# Substitutions in a nanobody against a Pseudomonas NTF2 fold immunity protein

The target is an NTF2 fold immunity protein from Pseudomonas, possibly a single domain of it.

Target sequence: MKTETSKQVLIDFLTRMHHWEDAFYHKQEELDENGEDDSETVKEYKKQLEAIFEEFTINDSKNSERIIDMGCTFPTTYNPNDKIIPVEINDNEAVYLVEQSTGFKSTFRFTLTKSKETWFILKKERLTHNTTWARSTI

Starting nanobody, numbered sequentially along the chain: QVQLQESGGGLVQAGGSLRLSCAASGTTFIPSNWGWYRQAPGKERELVAGILDDDEIKYADSVKSRFTISRDNAKNTVYLQMNSLKPEDTAVYYCAALIRIKYRRQYWGQGTQVTVSS

Predicted structure:
């Protein structure tokens, strides 16, 4: 039985994705430098990413886009040091802002939902320059 | 093989101007975002200016109003116009681009030195 708070679940997700993205980015750089094919590496990292999404996110076709495009940046999209600001926390729903500390320093909005006593990420959004929220690839 | 190539760096007196360019070669795909970063000795690499995938433009506070980012999709090139340069702007400037060919991946240039003398 998992008893972690919604905030701790979000922190854990950001940490796991940070390490995954950093490792995948640097492995691809290594393969490029050596002139090596990346096919087996991509398969391995895709399995790792699928496992992360199964653990932390609601199974929804809208949430699988990252698994398809295997998005990988440097600096990484998520950082455990990113500022996390609670917006609304209820028994079954929690909303947090995540302010990127690196990169473009975007503001994300994560909505988490509780299912069978476990918190999962339902969706991610990004604050646009028009001060509206647009759906963002997790 | 995708490569990013910066040009336009150099030595300039304080108050002067430089224009950096960065061209993406080895692909016809237009980047979903562009970024200019800089790294001074002993400091972390920091974003100077970026063009996001919804065409939003962002600047670091330290360069706002002095620097202008722009792009030319026909040339697969991003630019950074740097005016009113200060010694604090001295750094290696790096171009970054997020490009989706089969997978979405960030590419970096090798960097170009900008030195601003007093």

All structures and binding effects described here are computed predictions, not laboratory measurements.

## Round 1

What does Asp53Arg/Gln106Phe do to the starting nanobody, the first parent?

Result: Predicted binding is much weaker. Position 53 in CDR2 has no steady contact either way. In CDR3, Phe106 lies against target Thr73, Phe74 and Phe104 but lacks glutamine's hydrogen bonds to the Cys72 and Phe74 backbone, a possible cause.

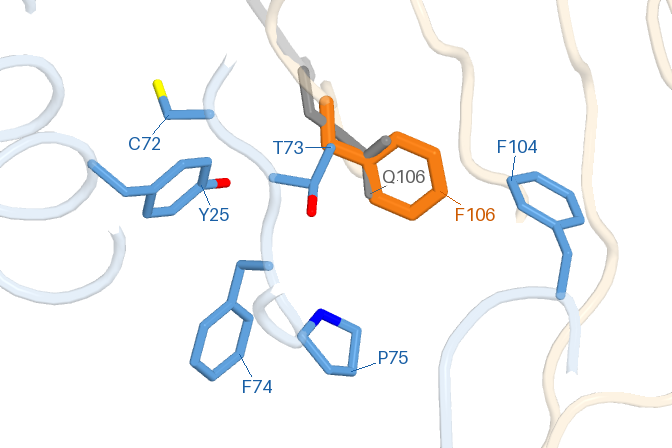
Gln106Phe, old side chain gray and new orange, with target residues including Cys72, Thr73 and Phe74 in blue. Here and below, any dashes link polar atoms that lie close in one sampled model; the discussion ignores those that don't recur across predictions.

## Round 2

How does Gly50Tyr/Arg104His fare?

Result: It is predicted to diminish binding sharply. Tyr50 meets target Phe104, but binder Asn33 and Leu52 lose that contact, suggesting crowding. His104 gives up arginine's salt bridge to target Asp69 and backbone hydrogen bond to Cys72.

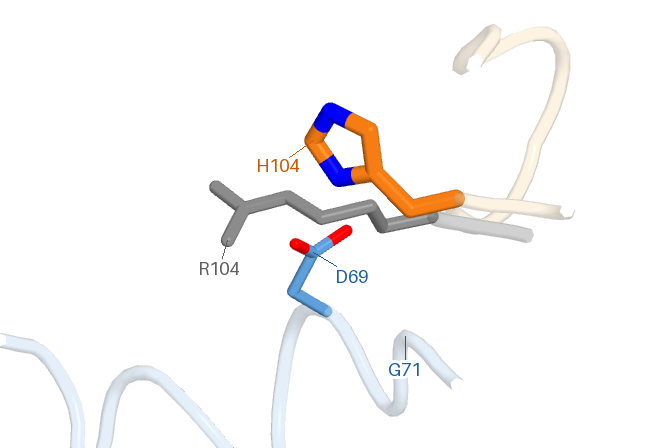
Arg104His beside target Asp69 and Gly71.

## Round 3

What follows from Leu52Gly/Asp53Val/Arg105His?

Result: The trio is predicted to be very harmful. In the parent, Leu52 touches target Phe104 and Arg105 pairs with target Asp32. The variant cannot be placed reliably, so its contacts are unknown.

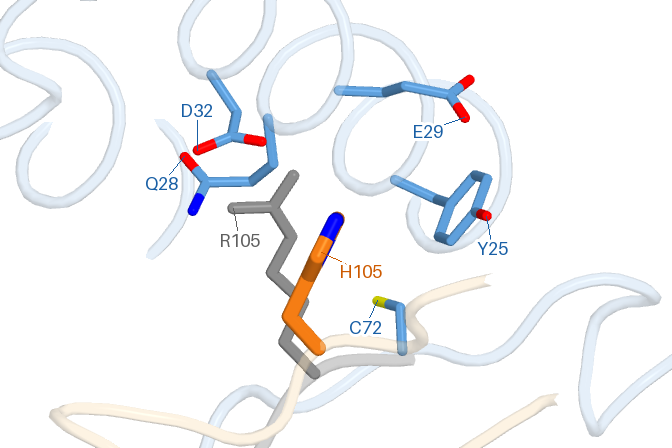
Arg105His with target Gln28 and Asp32.

## Round 4

What happens with Gly50Met/Arg104Trp?

Result: Predicted binding is far weaker. No trustworthy arrangement of the complex emerges, although tryptophan lacks the charge that the parent's Arg104 offers target Asp69.

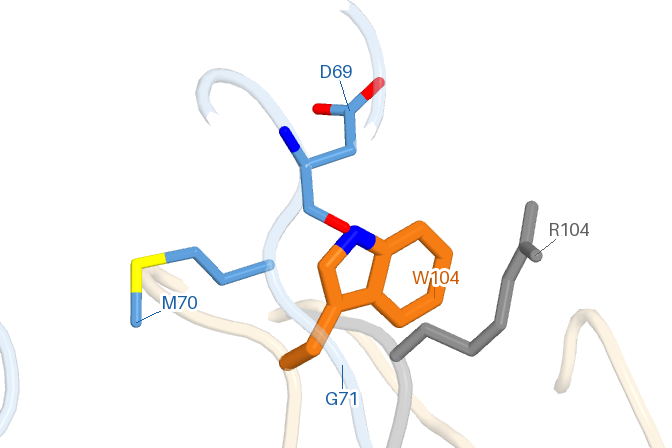
Arg104Trp near target Asp69, Met70 and Gly71.

## Round 5

Does Ile51Ala/Asp54His/Arg105Lys change anything?

Result: The set is predicted to be harmless, and the parent stays. Ile51 only grazes the target, and Lys105 preserves the salt bridge to Asp32 on a target helix. His54 loses the bridge to target Arg126, which appears dispensable here.

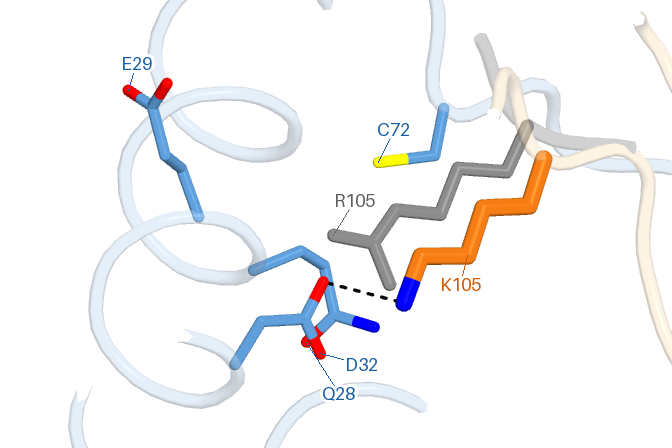
Arg105Lys with target Gln28, Asp32 and Cys72.

## Round 6

What is the effect of Leu52Phe/Glu56Asp/Lys102Arg?

Result: It is predicted to boost binding and becomes the parent. Phe52 keeps leucine's contact with target Phe104 and also reaches Arg126. Asp56 retains the salt bridge to target Arg126, adding contact with Thr128 and a second hydrogen bond to His129, so the shorter acid may fit better. Arg102 forms a new bridge to target Asp38. No single substitution can be credited.

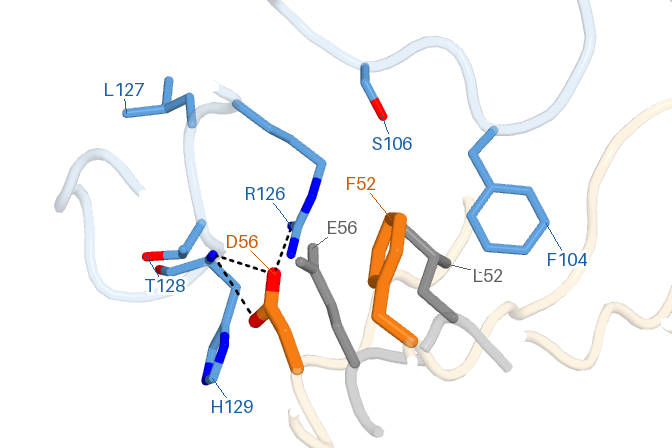
Leu52Phe/Glu56Asp with target Phe104, Arg126, Thr128 and His129.

## Round 7

How does Phe52Leu/Asp56Gly/Arg105Gly compare with this parent?

Result: Predicted binding is much weaker. The glycines remove salt bridges to target Arg126 and Asp32, and Leu52 no longer reaches Arg126. Binder Arg104 also lets go of target Asp69, so lost charge pairing is a likely cause.

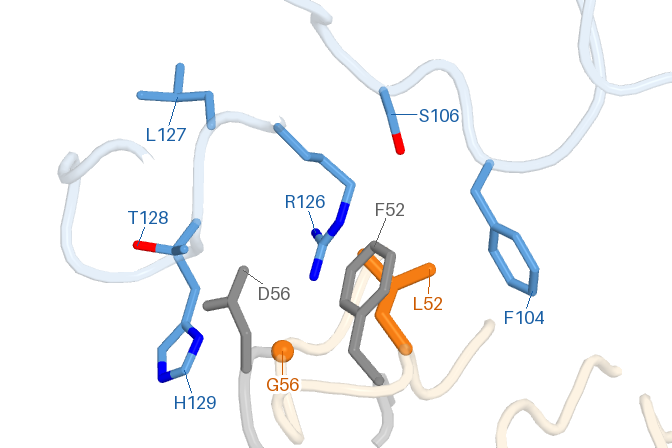
Phe52Leu/Asp56Gly near target Phe104, Arg126 and His129.

## Round 8

What comes of Asp54Glu/Asp56Phe/Arg100Tyr?

Result: These substitutions are predicted to diminish binding greatly. The modelled complex is too uncertain to interpret, though phenylalanine cannot reproduce the salt bridge from binder Asp56 to target Arg126.

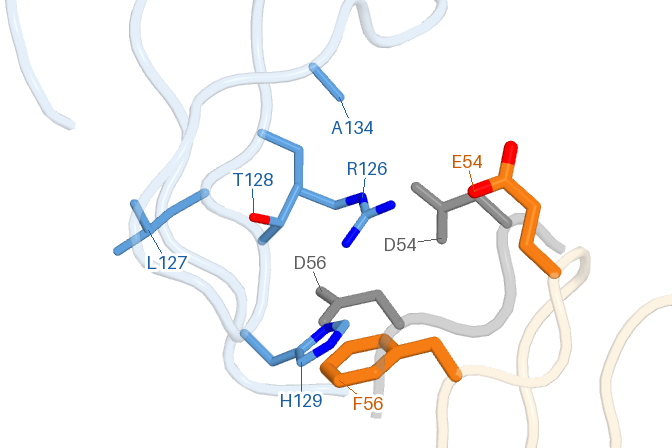
Asp54Glu/Asp56Phe with target Arg126 and His129.

## Round 9

How does the parent respond to Phe52Leu/Asp56Leu?

Result: Predicted binding is weaker. Leu52 still touches target Phe104 and Leu56 rests against target His129, but neither engages Arg126. Nonpolar contact seems a poor replacement for aspartate's charge and hydrogen bonds, though the smaller residue at 52 may also matter.

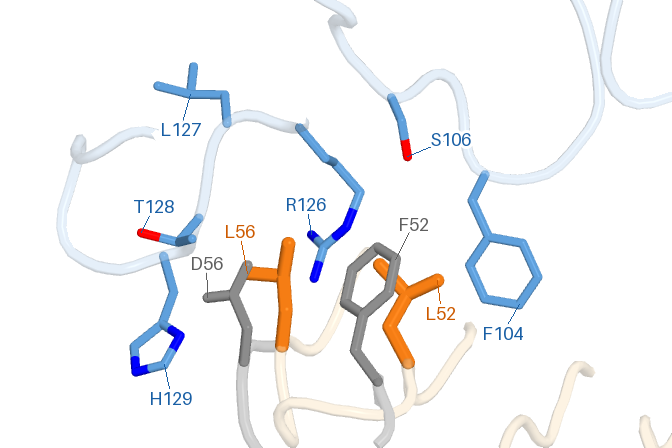
Phe52Leu/Asp56Leu beside target Phe104, Arg126 and His129.

## Round 10

What does Gly50Phe/Arg104Lys do?

Result: The pair is predicted to be harmful. Phe50 presses against target Phe104, which glycine only brushes. Lys104 keeps the salt bridge to target Asp69, but binder residues 104 and 106 both lose their backbone hydrogen bonds to target Cys72.

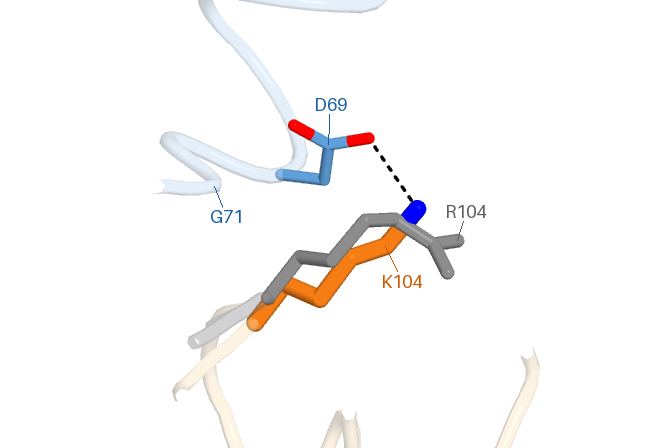
Arg104Lys with target Asp69 and Gly71.

## Round 11

What about Arg102Lys/Arg104Lys?

Result: Predicted binding is essentially unchanged, and the parent stays. Lys104 still pairs with target Asp69, while Lys102 drops the bridge to target Asp38. This suggests that the bridge adds little, and that Gly50Phe is the main liability in round 10.

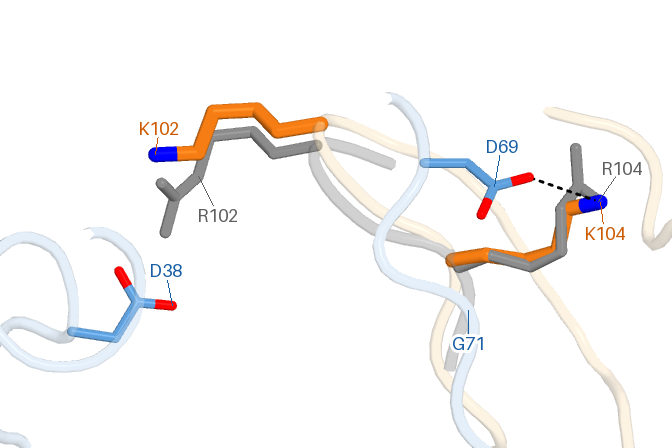
Arg102Lys/Arg104Lys with target Asp38, Asp69 and Gly71.

## Round 12

How does Leu98Tyr/Gln106Thr in CDR3 fare?

Result: The pair is predicted to be helpful and is carried into the new parent. Where leucine touches only target Thr73, Tyr98 spans Gly71, Cys72 and Thr73 and hydrogen-bonds to the Cys72 backbone. Thr106 keeps glutamine's contacts and bonds to the target Phe74 backbone. Hydroxyl groups plausibly suit this loop's accessible backbone, though neither substitution is tested alone.

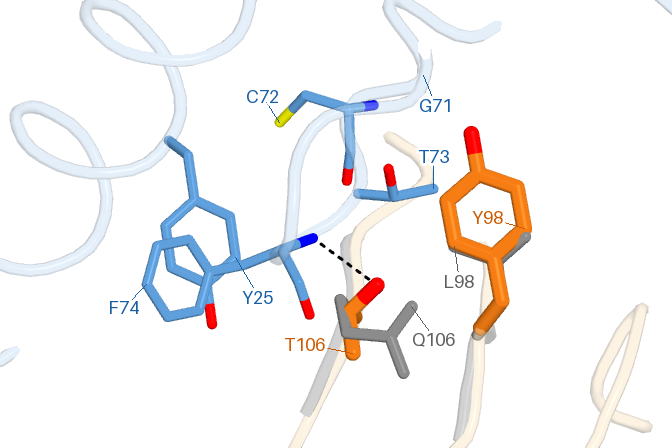
Leu98Tyr/Gln106Thr along target Gly71, Cys72, Thr73 and Phe74.

## Round 13

What happens with Asp54Asn/Ile57Phe/Tyr103Asn?

Result: The combination is predicted to diminish binding. Phe57 gains contact with target His129, but Asn54 loses the bridge to target Arg126, and Asn103 loses tyrosine's packing against target Val42 and Met70. Since round 5 tolerates losing that bridge, the missing ring is a likelier cause.

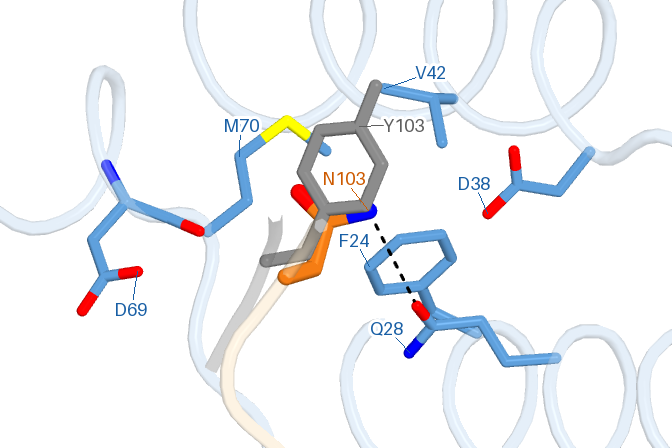
Tyr103Asn among target Phe24, Val42 and Met70.

## Round 14

What is the effect of Gly50Ser/Phe52Thr?

Result: Predicted binding is far weaker. Ser50 touches target Phe104, but Thr52 makes no lasting contact. Binder Asp54 and Asp56 also lose contacts along target Arg126 to His129, so the ring at 52 may help seat CDR2.

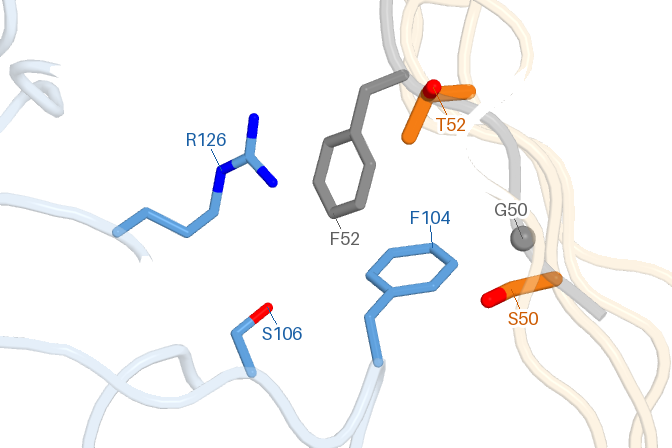
Gly50Ser/Phe52Thr near target Phe104, Ser106 and Arg126.

## Round 15

Does Arg100Lys/Arg104Asn/Arg105Phe make a difference?

Result: It is predicted to be harmful. Asn104 keeps its backbone hydrogen bonds, and Phe105 lies against target Tyr25, Gln28 and Cys72. However, they forfeit salt bridges to target Asp69 and Asp32, and a new bridge from Lys100 to Asp69 apparently does not compensate.

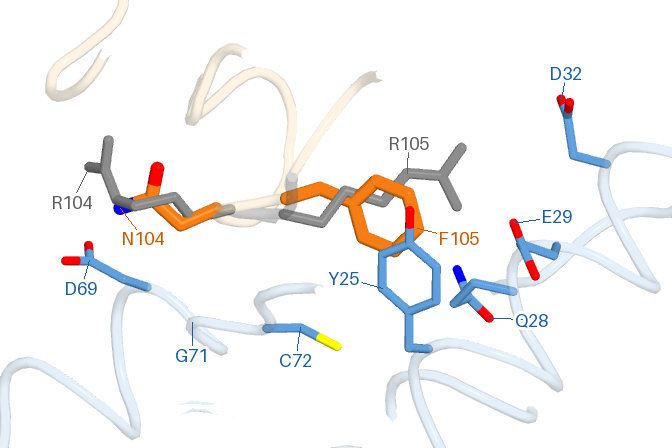
Arg104Asn/Arg105Phe with target Tyr25, Asp32 and Asp69.

## Round 16

What follows from Asp54Thr/Asp56Ser?

Result: The pair is predicted to be very harmful. Both positions lose their salt bridges to target Arg126 and all steady contact, although binder Asp53 picks up that arginine. Given round 5, losing Asp56 probably matters more.

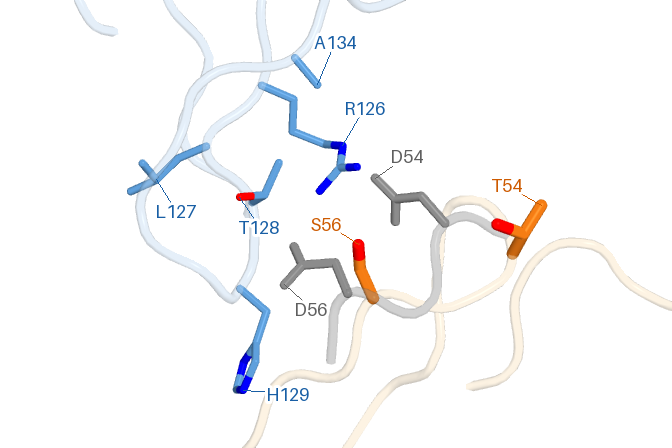
Asp54Thr/Asp56Ser near target Arg126, Thr128 and His129.

## Round 17

How does Phe52Asn/Asp56Leu/Arg104Met fare?

Result: Predicted binding is much weaker. Asn52 and Leu56 both touch target Phe104 but release Arg126. Met104 keeps the backbone bond to target Cys72 while losing Asp69. Removing charge pairs from both CDRs probably contributes.

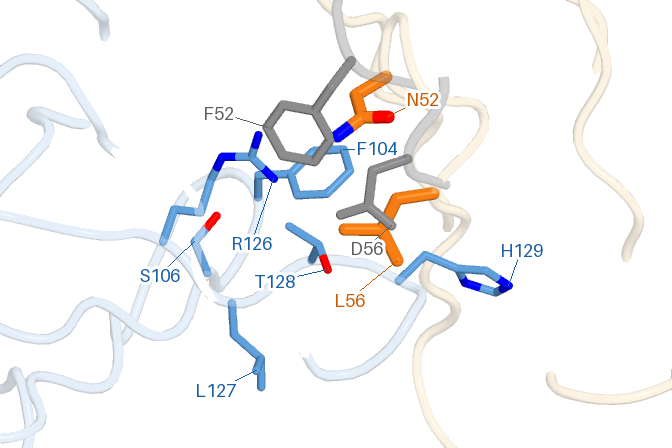
Phe52Asn/Asp56Leu with target Phe104, Arg126 and His129.

## What does this target want from a binder?

The best design comes from round 12 and carries Leu52Phe/Glu56Asp/Leu98Tyr/Lys102Arg/Gln106Thr. Its predicted binding is much stronger than the starting nanobody's, and its interface is modelled with confidence.

Final sequence: QVQLQESGGGLVQAGGSLRLSCAASGTTFIPSNWGWYRQAPGKERELVAGIFDDDDIKYADSVKSRFTISRDNAKNTVYLQMNSLKPEDTAVYYCAAYIRIRYRRTYWGQGTQVTVSS

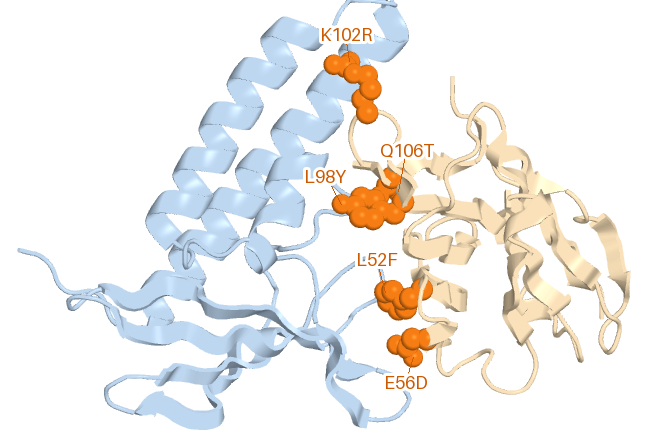
The final complex, target pale blue and binder pale orange, with side chains that differ from the start as orange spheres.

In CDR2, the predictions favor an aromatic ring at 52 against target Phe104 and Arg126, and a short acid at 56 for target Arg126 and His129. In CDR3, they favor the hydroxyl-bearing Tyr98 and Thr106 along the target's Gly71 to Phe74 loop, and a ring at 103 against target Val42 and Met70. They also favor positive charges at binder 104 and 105, facing target Asp69 and Asp32, with lysine apparently able to replace either arginine.

Binder positions 54 and 102 look more forgiving. The predictions disfavor enlarging binder Gly50, putting small or polar residues at 52, removing the charge at 56, 104 or 105, and placing phenylalanine at 106. Because every round combines substitutions, each of these preferences is an inference.